Substitutions in a nanobody designed against an MmcQ/YjbR family protein

Target, an MmcQ/YjbR family DNA-binding protein from Actinomycetes: MDLGELHELATSFDGVTRTTREGRARWELGGRLIAREVDATQVVVRVPFDLRDQLVLQHPDVFSVPRRFASHMLVVAALDSDDPDTRGALEEAVAGAWELQRHE

Starting nanobody (VHH), numbered sequentially along the chain: QWQLVESGGGLVQAGGSLRLSCTASGFDFDVDVMGWYRQTAGNEREWVAFINIRGYTGYADSVKGRFTISRDNAKNTVYLQMNSLKPEDTAVYYCAAYDNDTLGVSWGQGTPVTVSS

Computed backbone of the complex, before any changes:
């Protein structure tokens, strides 16, 4: 999976738009973060703690939570993981982000 | 270095119950995410359940309604209560913990569970 495919996935959710910040993509719902580009192969996704913690244990080759993010509703996702569930897991993360942010 | 040690595996009849335990040692218990995996012969490990320090839990579809994960932070211990066991639950069960510093999962050595028909 690449950033172009993530763009199509993220913008498939109602109201999600892409912006650019300091040369990097961001996907937002009403100005609230859904996901942001780290580099060509990694993004950060805004997810509730229960989903984040399930994803890192279930798909540790896709998702990670560095110590600096442990108290935040954020997860790092590797788009280029060899895990055959990578796309499905990213769909779940982005759907969780959309649900979280639509309750503004 | 901290370790994860599983116990409670064994042989049980189909329809029976077992309780697995996993005790963490050699570290302060600030591990946010712990859980269980299982592995059958010739197959990759599959995720079974998670619990985080906030008390949120999640389960694989194959075990929902039959398995319950819990934790006792004072004892540095996570439990897996397995009810209504089926022969297809036969596997080696591994305790798992997510490490925010290495960005990976640490594993116990495993405890065998056999469910006879």
């Amino acid at each position: 999976m690449d950033l172009g495919e993530l763009h199509e996935l993220a913008t498939s959710f109602d109201g999600v738009t892409r912006t650019t910040r300091e040369g990097r993509a961001r996907w937002e719902l009403g100005g609230r973060l859904i996901a942001r580009e780290v580099d060509a192969t990694q993004v950060v996704v805004r997810v509730p703690f229960d989903l984040r913690d399930q994803l890192v244990l279930q798909h540790p080759d896709v998702f990670s939570v560095p110590r600096r993010f442990a108290s935040h509703m954020l997860v790092v996702a590797a788009l280029d993981s060899d895990d055959p569930d990578t796309r499905g897991a990213l769909e779940e993360a982005v759907a969780g982000a959309w649900e979280l942010q639509r309750h503004e | 270095q901290w370790q994860l040690v599983e116990s409670g595996g064994g042989l049980v009849q189909a329809g029976g119950s077992l309780r697995l335990s996993c005790t963490a040692s050699g570290f302060d218990f600030d591990v946010d995410v712990m859980g269980w995996y299982r592995q059958t012969a010739g197959n990759e490990r599959e995720w079974v359940a998670f619990i985080n320090i906030r008390g949120y839990t999640g389960y694989a579809d194959s075990v929902k309604g039959r398995f319950t994960i819990s934790r006792d932070n004072a004892k540095n211990t996570v439990y897996l209560q397995m009810n209504s066991l089926k022969p297809e639950d036969t596997a080696v069960y591994y305790c798992a913990a997510y490490d925010n510093d290495t960005l990976g999962v640490s594993w116990g050595q495993g405890t065998p569970v056999t469910v006879s028909s």

All structures here are computed, and every effect on binding is a prediction drawn from them rather than a measurement.

(1) The swaps p.Asn100Glu and p.Asp101Gln alter the binder's CDR3. Asn100 hydrogen-bonds to the backbone of target Val65 and Arg67, while Asp101 forms a salt bridge with that arginine. The predicted affinity conferred by the pair falls far below that of the starting design, which remains the running best. No reliable binding geometry emerges. Losing the salt bridge and the asparagine amide together may unseat the loop.

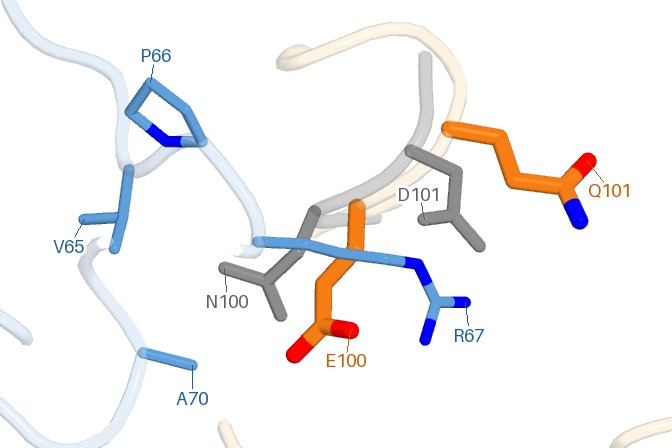
Swaps p.Asn100Glu and p.Asp101Gln, with old side chains in gray, new ones in orange, and target Val65, Pro66, Arg67 and Ala70 in blue. The close-ups each come from a single predicted structure, whose polar contacts are dashed; the discussion ignores those that don't recur across predictions.

(2) This variant combines p.Tyr98Leu and p.Leu103Asn in CDR3. Binder Tyr98 rests against target Val56 and hydrogen-bonds to the backbone of target Val65; binder Leu103 covers target Ser64 and Pro66. Under these swaps, the interface is expected to become much weaker. The nanobody cannot be placed with confidence, plausibly because leucine lacks tyrosine's ring and hydroxyl, while polar asparagine is a poor partner for proline.

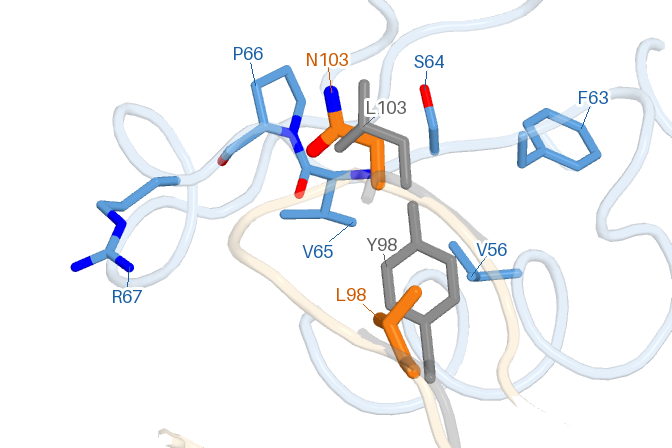
Swaps p.Tyr98Leu and p.Leu103Asn beside target Val56 and the stretch from Phe63 to Arg67.

(3) The swaps are p.Val33Leu in CDR1 and p.Leu103Ile in CDR3. Binder Val33 sits against target Asp53 and Leu57, and binder Leu103 against target Ser64 and Pro66. Modelling the pair suggests far poorer binding than the running best, with no dependable docking position. Both swaps preserve hydrophobicity, so side-chain size or branching probably matters at one or both sites.

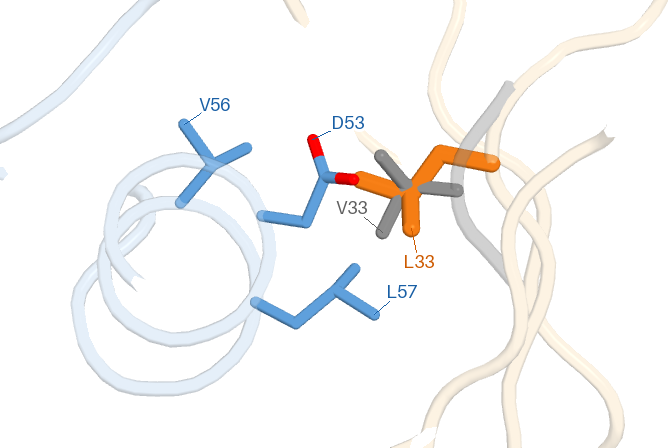
Swap p.Val33Leu with target Asp53, Val56 and Leu57.

(4) Here p.Tyr56Leu in CDR2 accompanies p.Asn100Asp. Binder Tyr56 leans on target Asp50, and binder Asn100 engages the target backbone at Val65 and Arg67. The computed affinity trails that of the running best by a wide margin, and the bound arrangement is unresolved. Aspartate cannot donate a side-chain hydrogen bond as asparagine can, and leucine offers a carboxylate no polar partner; either could contribute.

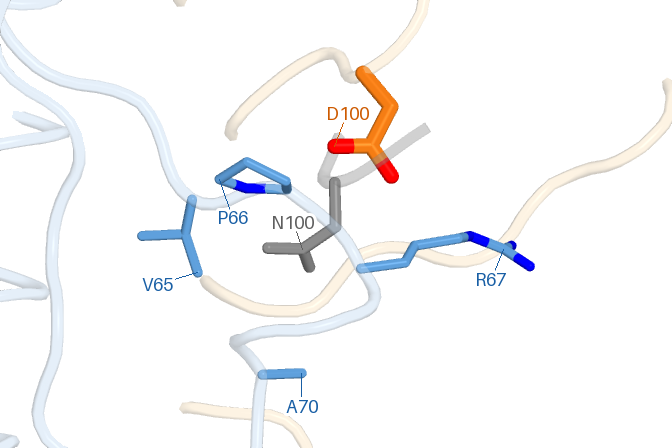
Swap p.Asn100Asp with target Val65, Pro66, Arg67 and Ala70.

(5) This variant carries p.Met34Val in CDR1 and p.Phe50Gly in CDR2. Binder Met34 only grazes target Leu57, whereas binder Phe50 lies across the target helix at Asp53, Gln54 and Leu57. Under these swaps, the interface is predicted to weaken greatly, and no convincing complex forms. Removing the ring probably leaves a gap over the helix, although the change at binder position 34 could also disturb the nanobody's own packing.

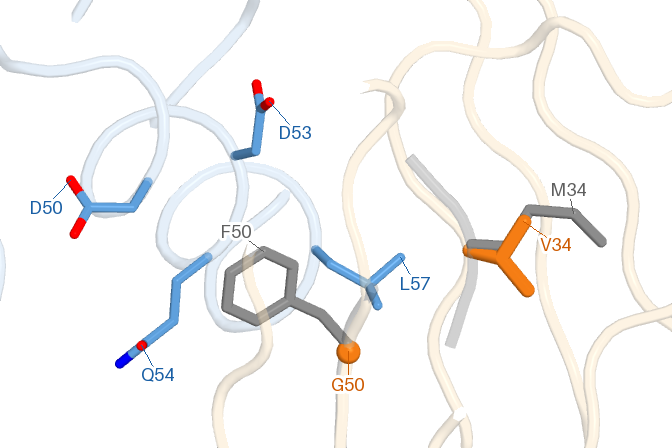
Swaps p.Phe50Gly and p.Met34Val, overlaid on the earlier design's pose, with target Asp50, Asp53, Gln54 and Leu57.

(6) The swaps are p.Asp32Ser in CDR1 and p.Tyr56Asn. Binder Asp32 forms a salt bridge with target Arg52 but lies near the like-charged target Asp53; binder Tyr56 touches target Asp50. Modelling the pair suggests better binding, and this variant becomes the running best. Ser32 makes no persistent contact, while Asn56 still meets target Asp50. Serine gives up an attraction and a repulsion at once, so the contacts do not clearly explain the gain.

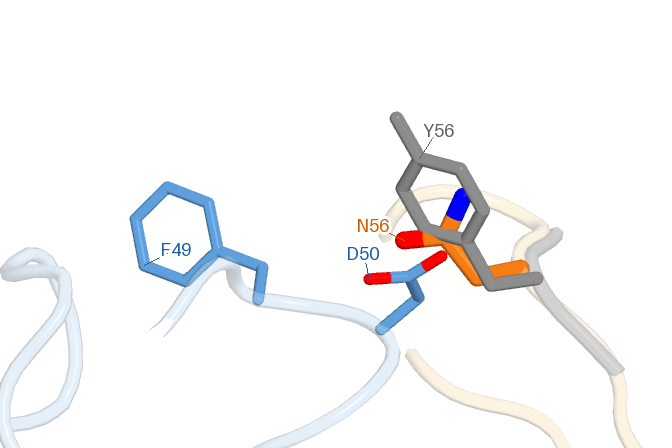
Swap p.Tyr56Asn beside target Phe49 and Asp50.

(7) This variant pairs p.Asn100Glu with p.Leu103Met. Binder Asn100 holds the target backbone at Val65 and Arg67, and binder Leu103 contacts target Ser64 and Pro66. The predicted affinity is far below that of the running best. Glu100 trades the backbone hydrogen bonds for a salt bridge with target Arg67. Met103 spans target Ser64, Val65 and Pro66, while binder Tyr98 loses its packing against that valine. The new charge pair seems a poor substitute for a close fit along the target loop.

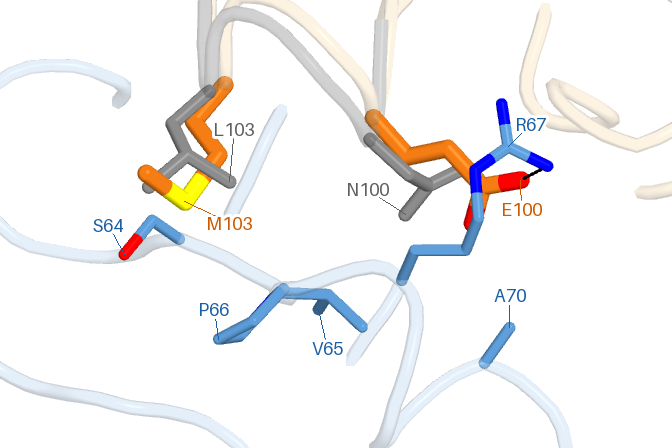
Swaps p.Asn100Glu and p.Leu103Met with target Ser64, Val65, Pro66, Arg67 and Ala70.

(8) The swaps are p.Asn56Asp and p.Asn100Phe. Binder Asn56 touches target Asp50, and binder Asn100 hydrogen-bonds to target Val65 and Arg67. Under these swaps, the interface is expected to become stronger, and both pass into the running best. Phe100 gives up the hydrogen bond to target Val65 but nestles against target Val65, Arg67 and Ala70, keeping the main-chain bond to the arginine. Asp56 stays against target Asp50. The ring's broader packing is a plausible cause, though the two swaps are not separated.

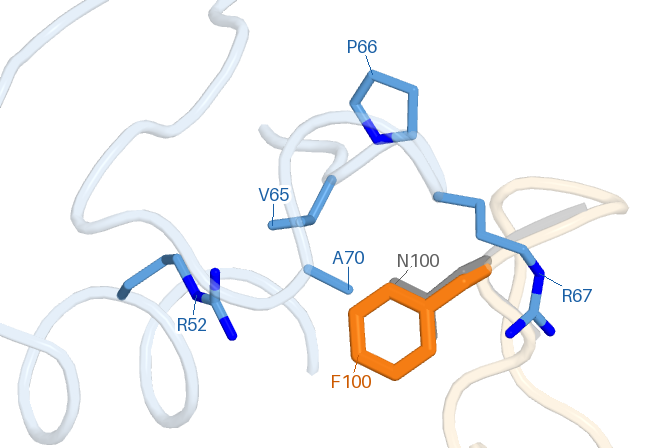
Swap p.Asn100Phe with target Arg52, Val65, Pro66, Arg67 and Ala70.

(9) Here p.Asp56Asn accompanies p.Val105Phe in CDR3. Binder Asp56 contacts target Asp50, and binder Val105 rests on target Leu57 and Pro60. Modelling the pair suggests poorer binding, so neither swap is kept. Both new side chains retain the old partners, but neighbours shift. Binder Tyr37 and Asn52 gain hydrogen bonds, binder Trp47 leaves target Gln54, and binder Phe50 moves from target Asp50 and Asp53 to Leu57. This altered packing along the helix may outweigh the added bonds.

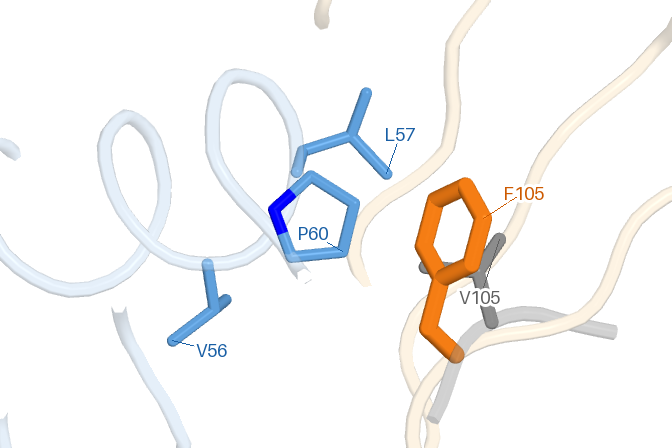
Swap p.Val105Phe with target Val56, Leu57 and Pro60.

(10) This variant carries p.Asp30Ile in CDR1 and p.Asp56Tyr. Binder Asp30, which initially pairs with target Arg67, has no stable contact in the running best; binder Asp56 touches target Asp50. The computed affinity trails that of the running best. Ile30 finds no lasting partner, and Tyr56 lies against target Asp50. That aspartate gains polar contacts with binder Asn52 and Arg54 but loses binder Phe50, and binder Tyr98 no longer packs against target Val65. Again, new polar contacts may not repay lost packing.

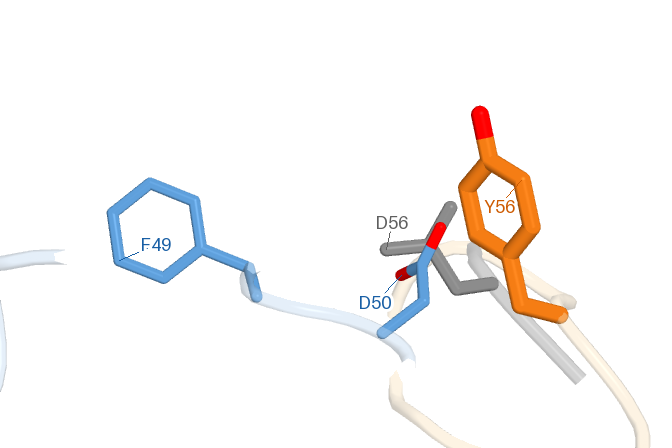
Swap p.Asp56Tyr beside target Phe49 and Asp50.

(11) The swaps p.Asp30Trp and p.Gly35Trp both fall in CDR1. Binder Asp30 has no regular partner, and binder Gly35 only brushes target Leu57. Under these swaps, the interface is predicted to become much weaker, with no trustworthy placement of the nanobody. A tryptophan probably cannot fit the space that glycine occupies, although its effect is not isolated.

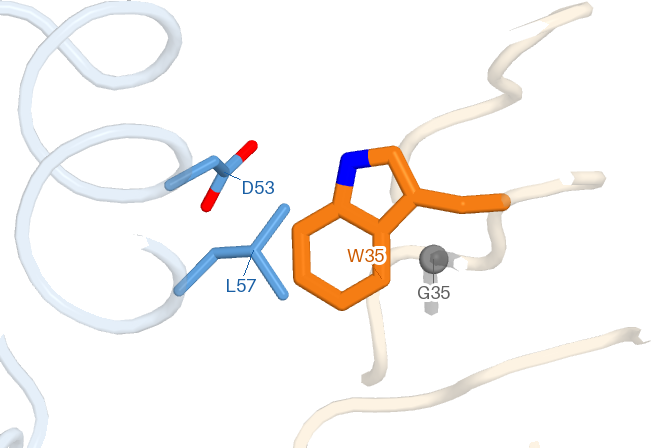
Swap p.Gly35Trp with target Asp53 and Leu57.

(12) This variant joins p.Asp30Trp to p.Asp56Asn. Binder Asp30 is largely free of the target, while binder Asp56 meets target Asp50. Modelling the pair suggests poorer binding than the running best. Trp30 makes no consistent contact, and Asn56 keeps the existing one. Binder Tyr37 gains packing with target Leu57, but binder Tyr98 and Asp101 lose packing with target Val65 and Arg67, respectively. Together with variants 9 and 10, this hints that aspartate suits position 56, a preference its acidic neighbour does not explain.

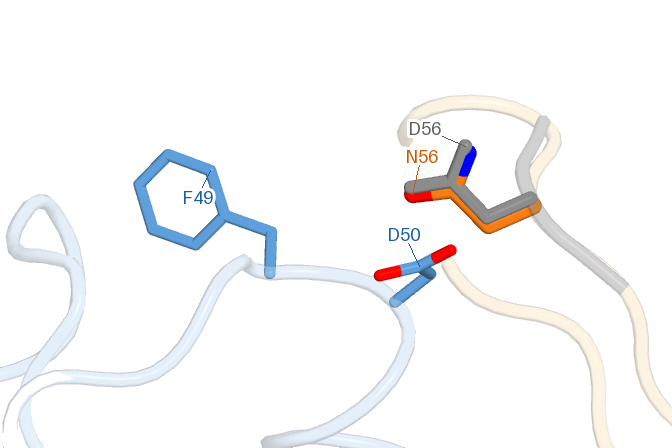
Swap p.Asp56Asn beside target Phe49 and Asp50.

(13) The swaps are p.Ser32Asp and p.Val105Phe. Binder Ser32 lacks a persistent contact, and binder Val105 sits on target Leu57 and Pro60. The predicted affinity exceeds that of the running best, and both swaps are carried forward. Phe105 keeps the same partners, while Asp32 lies near target Asp53 without recovering its salt bridge. Binder Tyr37 and Leu103 gain packing with target Leu57 and Ser64, respectively, and binder Asn52 loses packing with target Asp53. The larger ring may cover the hydrophobic patch better, but variant 9 also contains it, so the outcome appears to depend on binder positions 32 and 56.

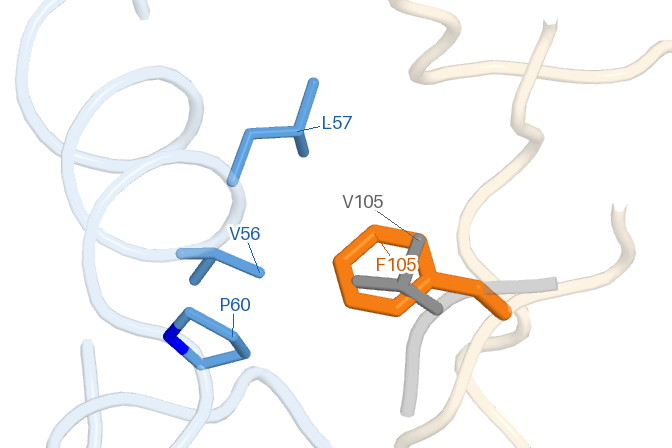
Swap p.Val105Phe beside target Val56, Leu57 and Pro60.

(14) This variant combines p.Phe29Leu and p.Val33Asp in CDR1. Binder Phe29 scarcely reaches target Arg67, whereas binder Val33 presses against target Asp53 and Leu57. Under these swaps, the interface is expected to weaken sharply, and the binding mode is uncertain. A carboxylate between an acid and a leucine would probably be both repelled and poorly solvated; losing the phenylalanine may also reshape the loop.

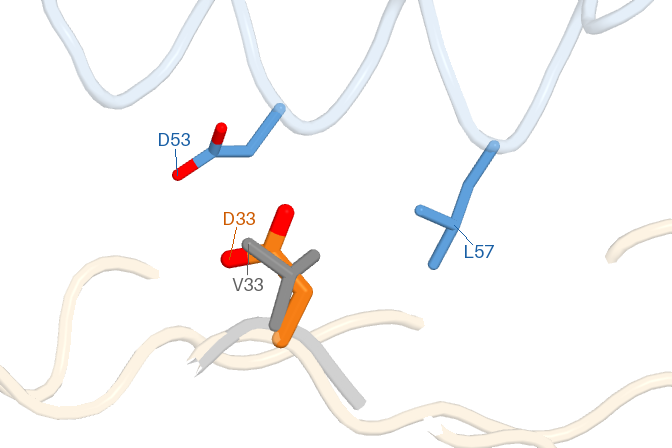
Swap p.Val33Asp, overlaid on the earlier design's pose, with target Asp53 and Leu57.

(15) The swaps are p.Phe100Leu and p.Asp101Glu. Binder Phe100 contacts target Val65, Arg67 and Ala70, and binder Asp101 pairs with the same arginine. Modelling them suggests far poorer binding, without a well-defined complex. Hydrophobicity and charge are conserved, which implies that the flat ring, the shorter acid or both are needed for the fit.

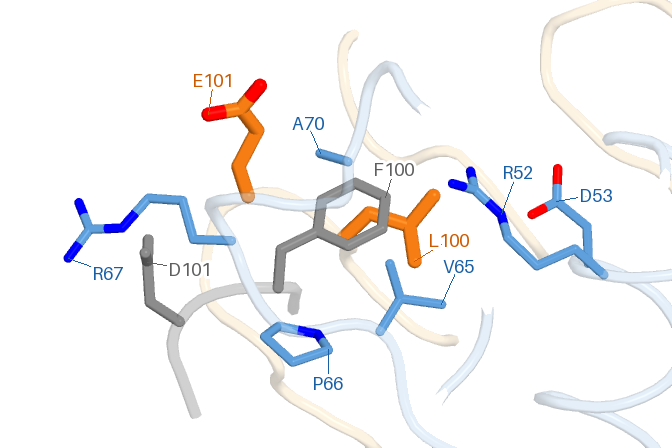
Swaps p.Phe100Leu and p.Asp101Glu with target Arg52, Asp53, Val65, Pro66, Arg67 and Ala70.

(16) Here p.Asp32Leu accompanies p.Asp56Glu. Binder Asp32 lies near target Asp53, and binder Asp56 against target Asp50. The computed affinity falls far short of the running best, and no credible orientation is found. Removing a like-charge pairing is evidently not enough: leucine may suit the charged surroundings badly, or glutamate may reach too close to target Asp50.

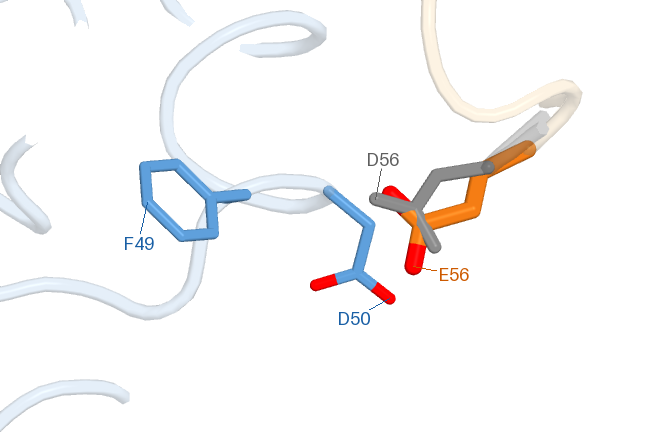
Swap p.Asp56Glu beside target Phe49 and Asp50.

(17) This variant carries p.Phe50Pro and p.Asp101Leu. Binder Phe50 covers target Asp50, Asp53 and Gln54, and binder Asp101 forms the salt bridge with target Arg67. Under these swaps, the interface is predicted to become much weaker. Pro50 touches target Asp53 and Leu57, but Leu101 hardly meets the arginine. Binder Arg54 exchanges its salt bridge with target Asp53 for a hydrogen bond to the backbone of target Ala70, and binder Asp56 shifts to target Phe49. Losing an aromatic ring and both charge pairs probably outweighs the new contacts.

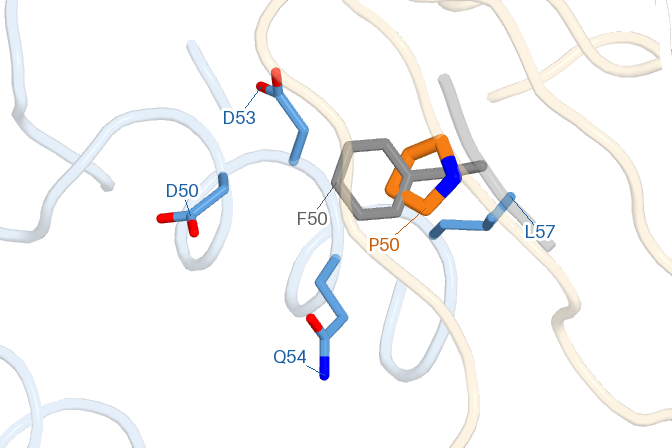
Swap p.Phe50Pro with target Asp50, Asp53, Gln54 and Leu57.

The overall best is variant 13, which differs from the start by p.Tyr56Asp, p.Asn100Phe and p.Val105Phe. Its interface is modelled with confidence, and its predicted binding is far better than that of the starting design.

Final nanobody: QWQLVESGGGLVQAGGSLRLSCTASGFDFDVDVMGWYRQTAGNEREWVAFINIRGDTGYADSVKGRFTISRDNAKNTVYLQMNSLKPEDTAVYYCAAYDFDTLGFSWGQGTPVTVSS

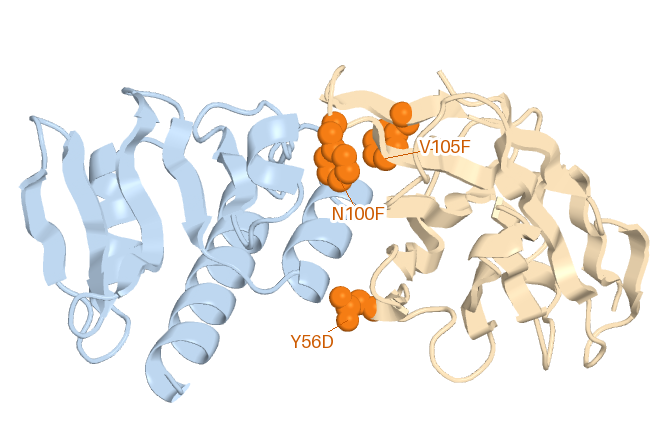
The whole final complex, with the target in pale blue, the binder in pale orange and side chains that differ from the start as orange spheres.

The predictions favor a binder that lays hydrophobic and aromatic side chains over the target helix around Leu57 and the adjoining loop. Binder Val33, Phe50 and the framework residues Tyr37 and Trp47 cover the helix, with Phe105 over target Leu57 and Pro60. Binder Tyr98, Phe100 and Leu103 follow the target from Ser64 to Ala70, the first two also hydrogen-bonding to its backbone. Polar anchors come from a short acid at binder position 101, facing target Arg67, and from binder Asn52 and Arg54, facing target Asp53. Aspartate is tentatively preferred at binder position 56.

Because the swaps come in pairs, preferences at single positions remain inferences. In the binder, the predictions disfavor acids at 33 or 100, bulk at 35, loss of the rings at 50, 98 or 100, and even conservative replacement of Val33, Asp101 or Leu103. Hydrophobic residues at 30 gain no lasting contact. Overall, they favor preserving close packing and backbone hydrogen bonds over adding polar contacts at their expense.